# Tuning an antibody against a Chryseobacterium response regulator

The binder covers a largely helical surface, along with adjoining loops, that is rich in lysine and dotted with tyrosine. This surface belongs to a DNA-binding response regulator from the Chryseobacterium group, possibly a single domain of it. All structures and binding outcomes here come from computer predictions, with nothing measured.

Target: MKVETFSKNTNQKPINISKREREIIKLYCEGNEVKKIASLLNISEFTVKSHLKNIYKKLGVRNARELSSYFENFS

Starting antibody Fv: VH: EVQLVESGGGLVQPGGSLKLSCAASGFTISNSEIHWVRQASGKGLEWVGRITDKARNFATAYAASMRGRLTISRDDSKNTAFLQMNSLKSDDTAMYYCVITDGNGIEQWGQGTLVTVSS VL: DIVMTQSPLSLSVTPGEPASISCRSSQSVVNDDDINFLEWYLQKPGQSPQPLIYLDDNRASGVPDRFSGSGSGTDFTLKIIRVEAEDAGTYYCMQSLESPYTFGQGTRLEIK

HC and LC mark the antibody's heavy and light chains, each numbered sequentially, and residues without either label belong to the target. Each mutant is built from and compared with the template, the best design so far.

## 1. HC G105A

HC Gly105, in CDR-H3, only grazes Lys57 and Lys58. With alanine there, the mutant is a better predicted binder and becomes the template. The new methyl group packs against both lysines, probably using the greasy stems beneath their charged tips. CDR-H2 also gains packing against Val61, Ser69 and Tyr70.

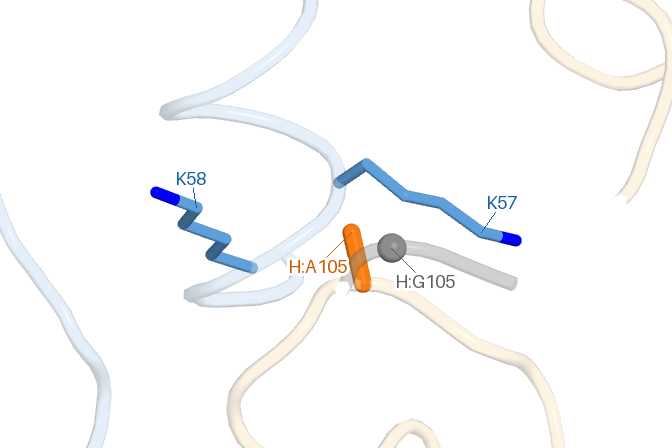
HC G105A beside Lys57 and Lys58, with the old side chain in gray, the new one in orange and target residues in blue. The close-ups each come from a single predicted structure, whose polar contacts are dashed; the discussion ignores those that don't recur across predictions.

## 2. LC L97Y

LC Leu97, in CDR-L3, hydrogen-bonds to Arg62 through its backbone. The tyrosine mutant is a poorer predicted binder. The backbone bond survives, but the ring adds no contact, and heavy-chain packing on Gly60 and Ser69 disappears. The extra bulk may shift how the antibody sits.

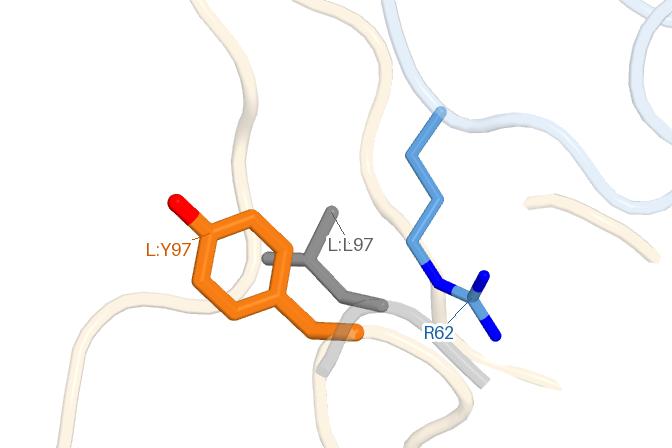
LC L97Y with target Arg62.

## 3. LC L55I

LC Leu55, in CDR-L2, rests against Lys53. Isoleucine makes a poorer predicted binder. It touches both Lys53 and Lys57, so local contacts don't explain the drop, though CDR-H2 loses packing on Val61 and Ser69.

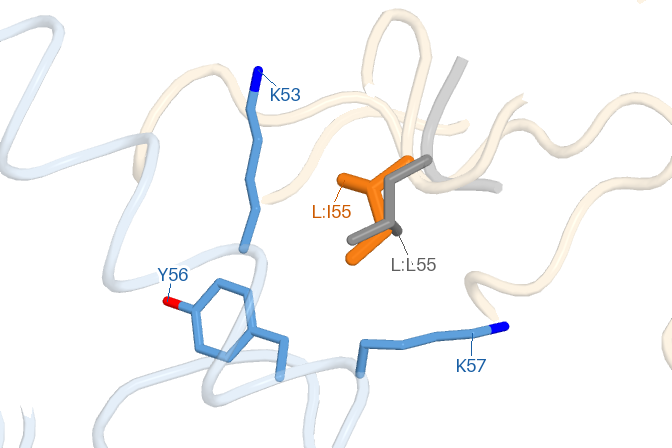
LC L55I with target Lys53, Tyr56 and Lys57.

## 4. HC E33Y, D53T, G103S and LC D33F

HC Glu33 packs on Gly60 and forms a salt bridge with Arg62, HC Asp53 bonds to Tyr70, and HC Gly103 pairs backbones with Asn16. LC Asp33 hydrogen-bonds to Tyr28 and Tyr56. This mutant is a far poorer predicted binder, with no reliable placement on the target. Removing three carboxylates opposite a basic surface could be costly, but no single change can be blamed.

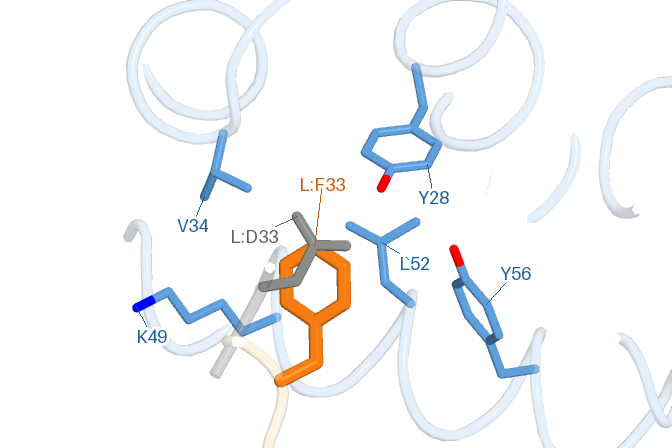
LC D33F with target Tyr28, Val34, Lys49, Leu52 and Tyr56.

## 5. HC A55G

HC Ala55, in CDR-H2, nestles against Ser69 and Tyr70. Trimming it to glycine yields a poorer predicted binder. The backbone bonds to Asn73, but the packing is gone, and neighboring HC Arg56 loses contacts too. A small side chain probably helps seat this loop.

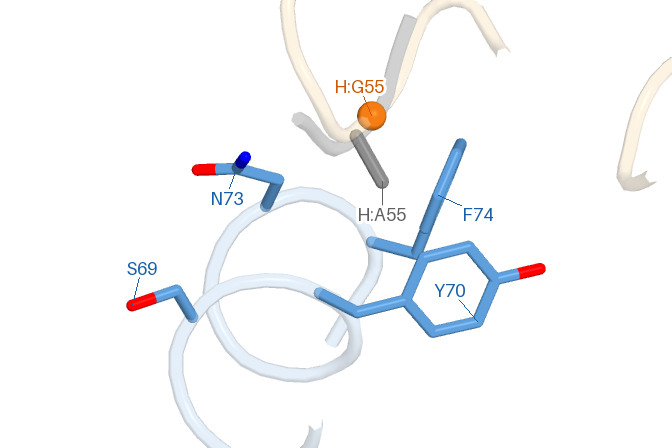
HC A55G with target Ser69, Tyr70, Asn73 and Phe74.

## 6. HC T101V

HC Thr101, in CDR-H3, lies against Lys57. The valine version is a poorer predicted binder. It keeps that contact, while heavy-chain packing on Gly60, Val61 and Ser69 fades. The two side chains have nearly the same shape, so threonine's hydroxyl may help support the loop.

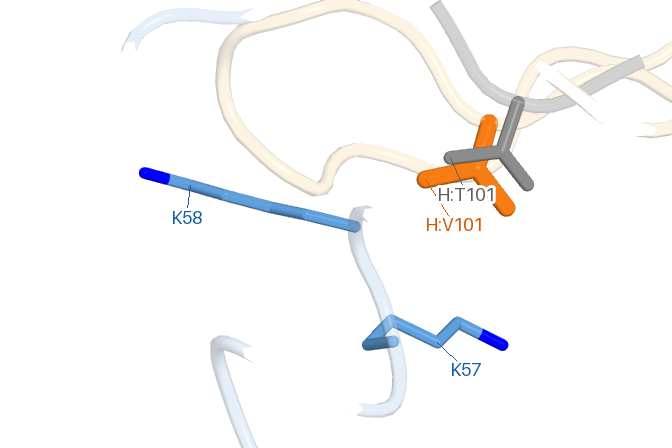
HC T101V with target Lys57 and Lys58.

## 7. HC A105N

HC Ala105 packs on Lys57 and Lys58. Asparagine gives a poorer predicted binder. It retains the packing and adds a hydrogen bond to the Lys58 backbone, but LC Glu39 loses its salt bridge with Lys57. The site seems to have room for a methyl group and little more.

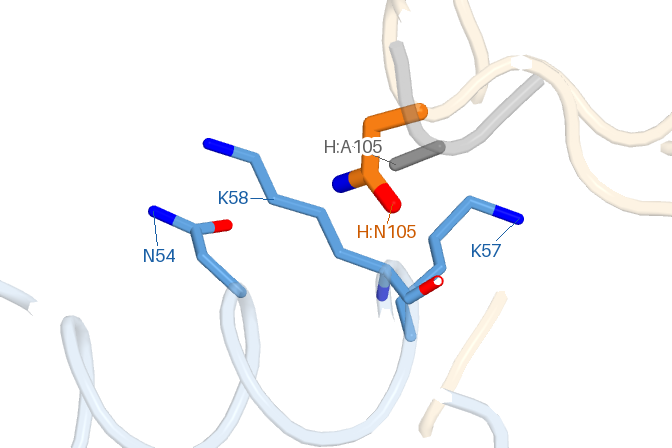
HC A105N with target Asn54, Lys57 and Lys58.

## 8. LC D57S

LC Asp57, in CDR-L2, forms a salt bridge with Lys53. The serine mutant is a comparable predicted binder, and the template stays. Both LC Ser57 and LC Asn58 now hydrogen-bond to Lys53, suggesting that neutral polar partners can stand in for the charge.

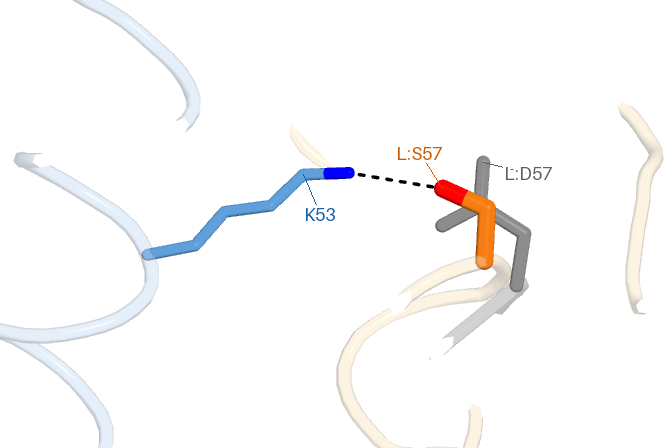
LC D57S with target Lys53.

## 9. HC R56L

HC Arg56 bonds to Tyr70 and the backbones of Leu59 and Gly60, packs on Val61 and Tyr70, and pairs with Glu66, although it sits near the like-charged Arg62. Leucine produces a poorer predicted binder. It merely brushes Glu66, and is probably too short to replace the packing, with nothing making up for the lost polar bonds.

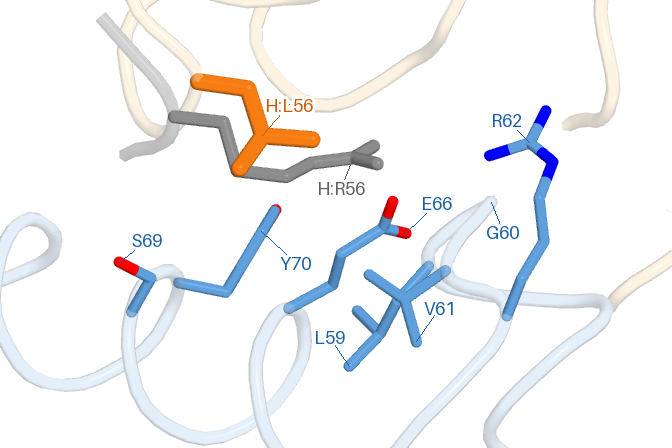
HC R56L with target Leu59, Gly60, Val61, Arg62, Glu66 and Tyr70.

## 10. HC A55V, T101R and LC N31T, E98F

HC Ala55 contacts Ser69 and Tyr70, HC Thr101 contacts Lys57, and LC Asn31 bonds to the Arg62 backbone. LC Glu98 has no stable target partner. Together the changes make a far poorer predicted binder, whose position on the target is uncertain. An arginine beside Lys57 might be repelled, though the other changes could matter as much.

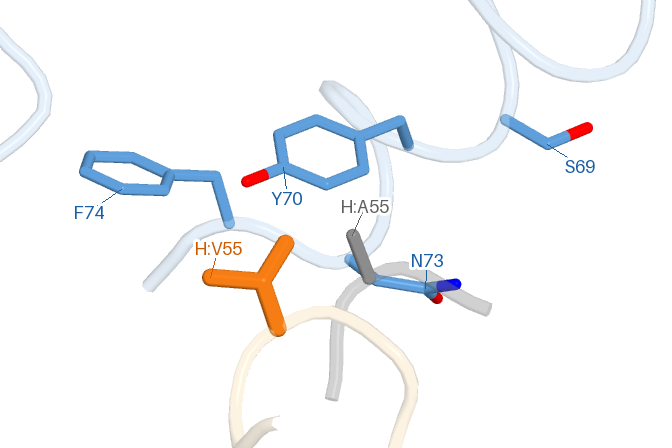
HC A55V with target Ser69, Tyr70, Asn73 and Phe74.

## 11. HC T52R, A55S, R56M and N104D

HC Thr52 makes no lasting contact, HC Ala55 packs on Ser69 and Tyr70, HC Arg56 holds its network around Glu66, and HC Asn104 skims Asn16. The mutant is a better predicted binder, and all four changes enter the template.

HC Arg52 takes over the Glu66 salt bridge, despite lying near Arg62, while HC Met56 packs on Glu66 and Tyr70. HC Ser55 touches Tyr70 and bonds to Asn73 through its backbone, and HC Asp104 hydrogen-bonds to Asn16. Charge pairing and packing may work better shared between two residues, but the four contributions cannot be separated.

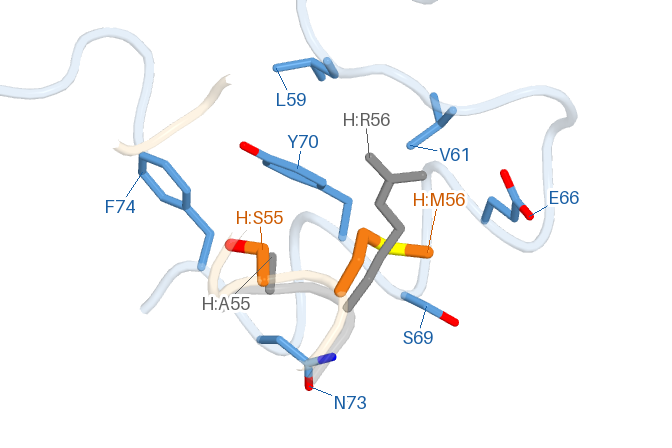
HC R56M and A55S with target Val61, Glu66, Ser69, Tyr70 and Asn73.

## 12. HC S55V, N57Y and LC E39D, N58G

HC Ser55 contacts Tyr70 and Asn73, and LC Glu39 pairs with Lys57. HC Asn57 and LC Asn58 lightly touch Asn73 and Lys53, respectively. The result is a poorer predicted binder.

HC Val55 gains packing on Asn73 and Phe74, and HC Tyr57 bonds to Asn73. However, the shorter LC Asp39 hardly reaches Lys57, LC Gly58 loses touch with the target, and HC Asn31 lets go of Ile15 and Tyr70. These losses plausibly outweigh the gains.

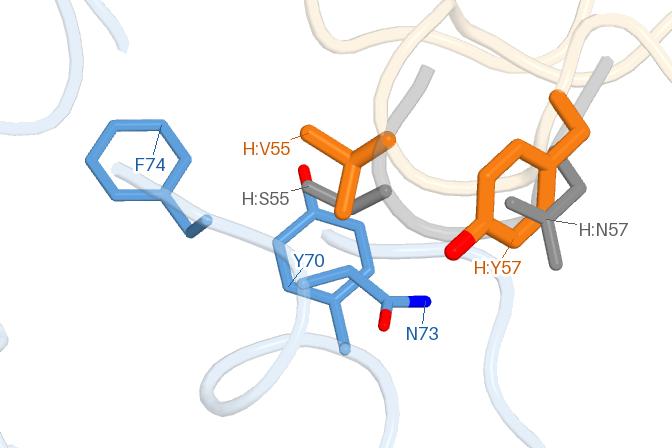
HC S55V and N57Y with target Tyr70, Asn73 and Phe74.

## 13. HC G26L, D53E, S55Y and LC E39Y

HC Gly26 grazes Lys13, HC Asp53 and HC Ser55 both meet Tyr70, and LC Glu39 pairs with Lys57. This combination is a far poorer predicted binder, and no trustworthy complex emerges. Every replacement is larger and one removes a salt-bridge partner, so crowding and lost charge are both suspects.

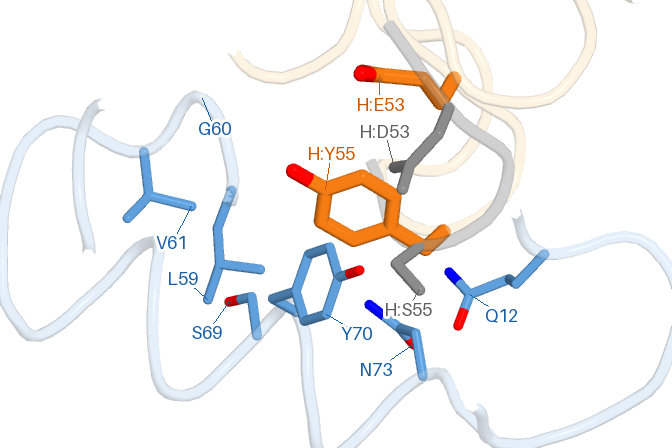
HC S55Y and D53E with target Gln12, Gly60, Val61, Ser69, Tyr70 and Asn73.

## 14. LC I35M

LC Ile35, in CDR-L1, packs on Lys53 and Tyr56. With methionine, the antibody is a poorer predicted binder. The new side chain keeps Tyr56 but trades Lys53 for Leu52, while CDR-L2 and its flank close on Lys53. Isoleucine's stiffer, branched shape may fit more snugly.

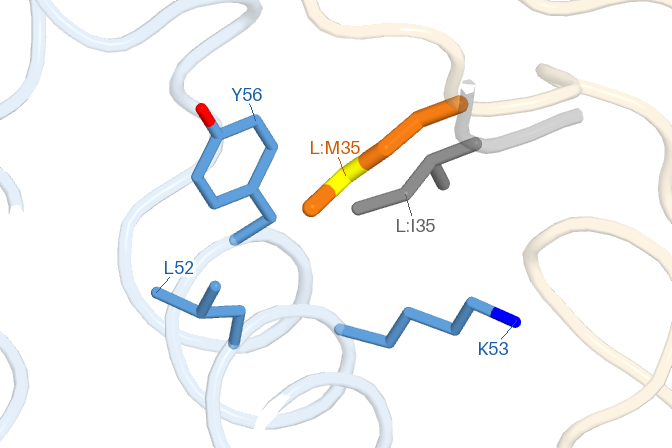
LC I35M with target Leu52, Lys53 and Tyr56.

## 15. HC D53S

HC Asp53, in CDR-H2, both packs against and hydrogen-bonds to Tyr70. Serine makes a better predicted binder, which becomes the template. It scarcely touches Tyr70, so contacts don't account for the gain. One possibility is that it avoids the cost of stripping water from a carboxylate.

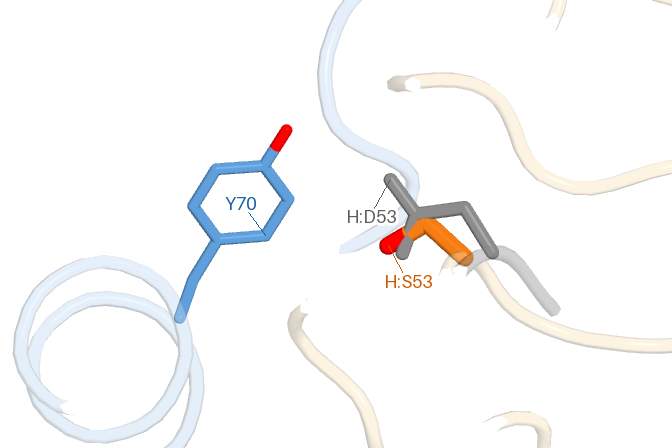
HC D53S with target Tyr70.

## 16. LC L55I

LC Leu55 still rests on Lys53, now in a template with a revised heavy chain. This time the isoleucine mutant is a roughly equal predicted binder and is not kept. It packs on Lys53 as leucine does. The effect may depend on the background, but neither attempt shows a benefit.

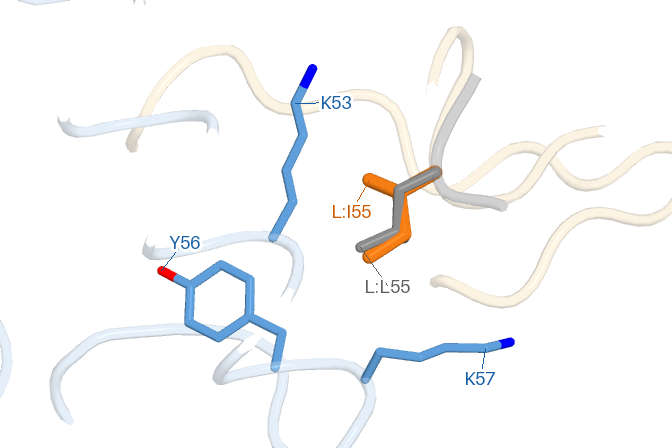
LC L55I with target Lys53, Tyr56 and Lys57.

## The best design

Mutant 15 is the best overall, carrying HC T52R, D53S, A55S, R56M, N104D and G105A with the original light chain. It is a far better predicted binder than the start, though its modelled interface is only moderately confident.

Final sequence: VH: EVQLVESGGGLVQPGGSLKLSCAASGFTISNSEIHWVRQASGKGLEWVGRIRSKSMNFATAYAASMRGRLTISRDDSKNTAFLQMNSLKSDDTAMYYCVITDGDAIEQWGQGTLVTVSS VL: DIVMTQSPLSLSVTPGEPASISCRSSQSVVNDDDINFLEWYLQKPGQSPQPLIYLDDNRASGVPDRFSGSGSGTDFTLKIIRVEAEDAGTYYCMQSLESPYTFGQGTRLEIK

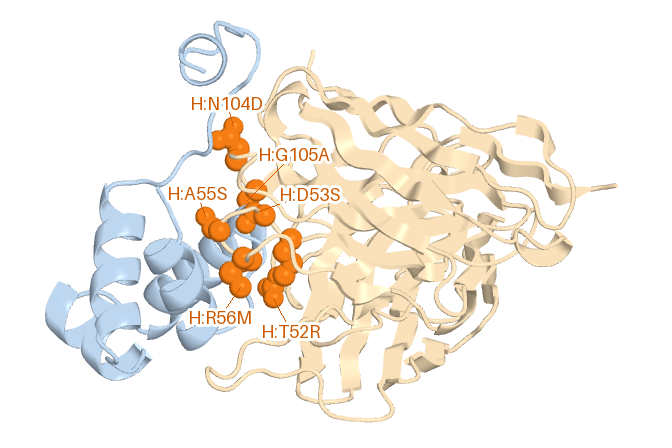
The final complex, with the target in pale blue, the binder in pale orange and changed side chains as orange spheres.

## What this target wants

The predictions favor acidic partners for the target's basic residues. In the final model, HC Glu33 meets Arg62, HC Glu107 and LC Glu39 meet Lys57, LC Asp34 meets Lys49, and HC Asp104 meets Lys13. Lys53 accepts either aspartate or serine at LC position 57. Acidic Glu66 pairs with HC Arg52.

Compact packing is favored along the lysine stems, with HC Ala105, HC Thr101, LC Ile35 and LC Leu55. Around Tyr70, the preferred arrangement is small serines at HC positions 53 and 55 beside a flexible HC Met56. CDR-H1 and HC Gly103 add backbone bonds along the loop from Asn11 to Asn16.

The predictions discourage glycine at HC position 55, extra bulk at HC position 105 or LC position 97, and giving up the Glu66 or Lys57 salt bridges without a replacement. Added local contacts repeatedly come with losses elsewhere, so a change is best judged across the whole interface.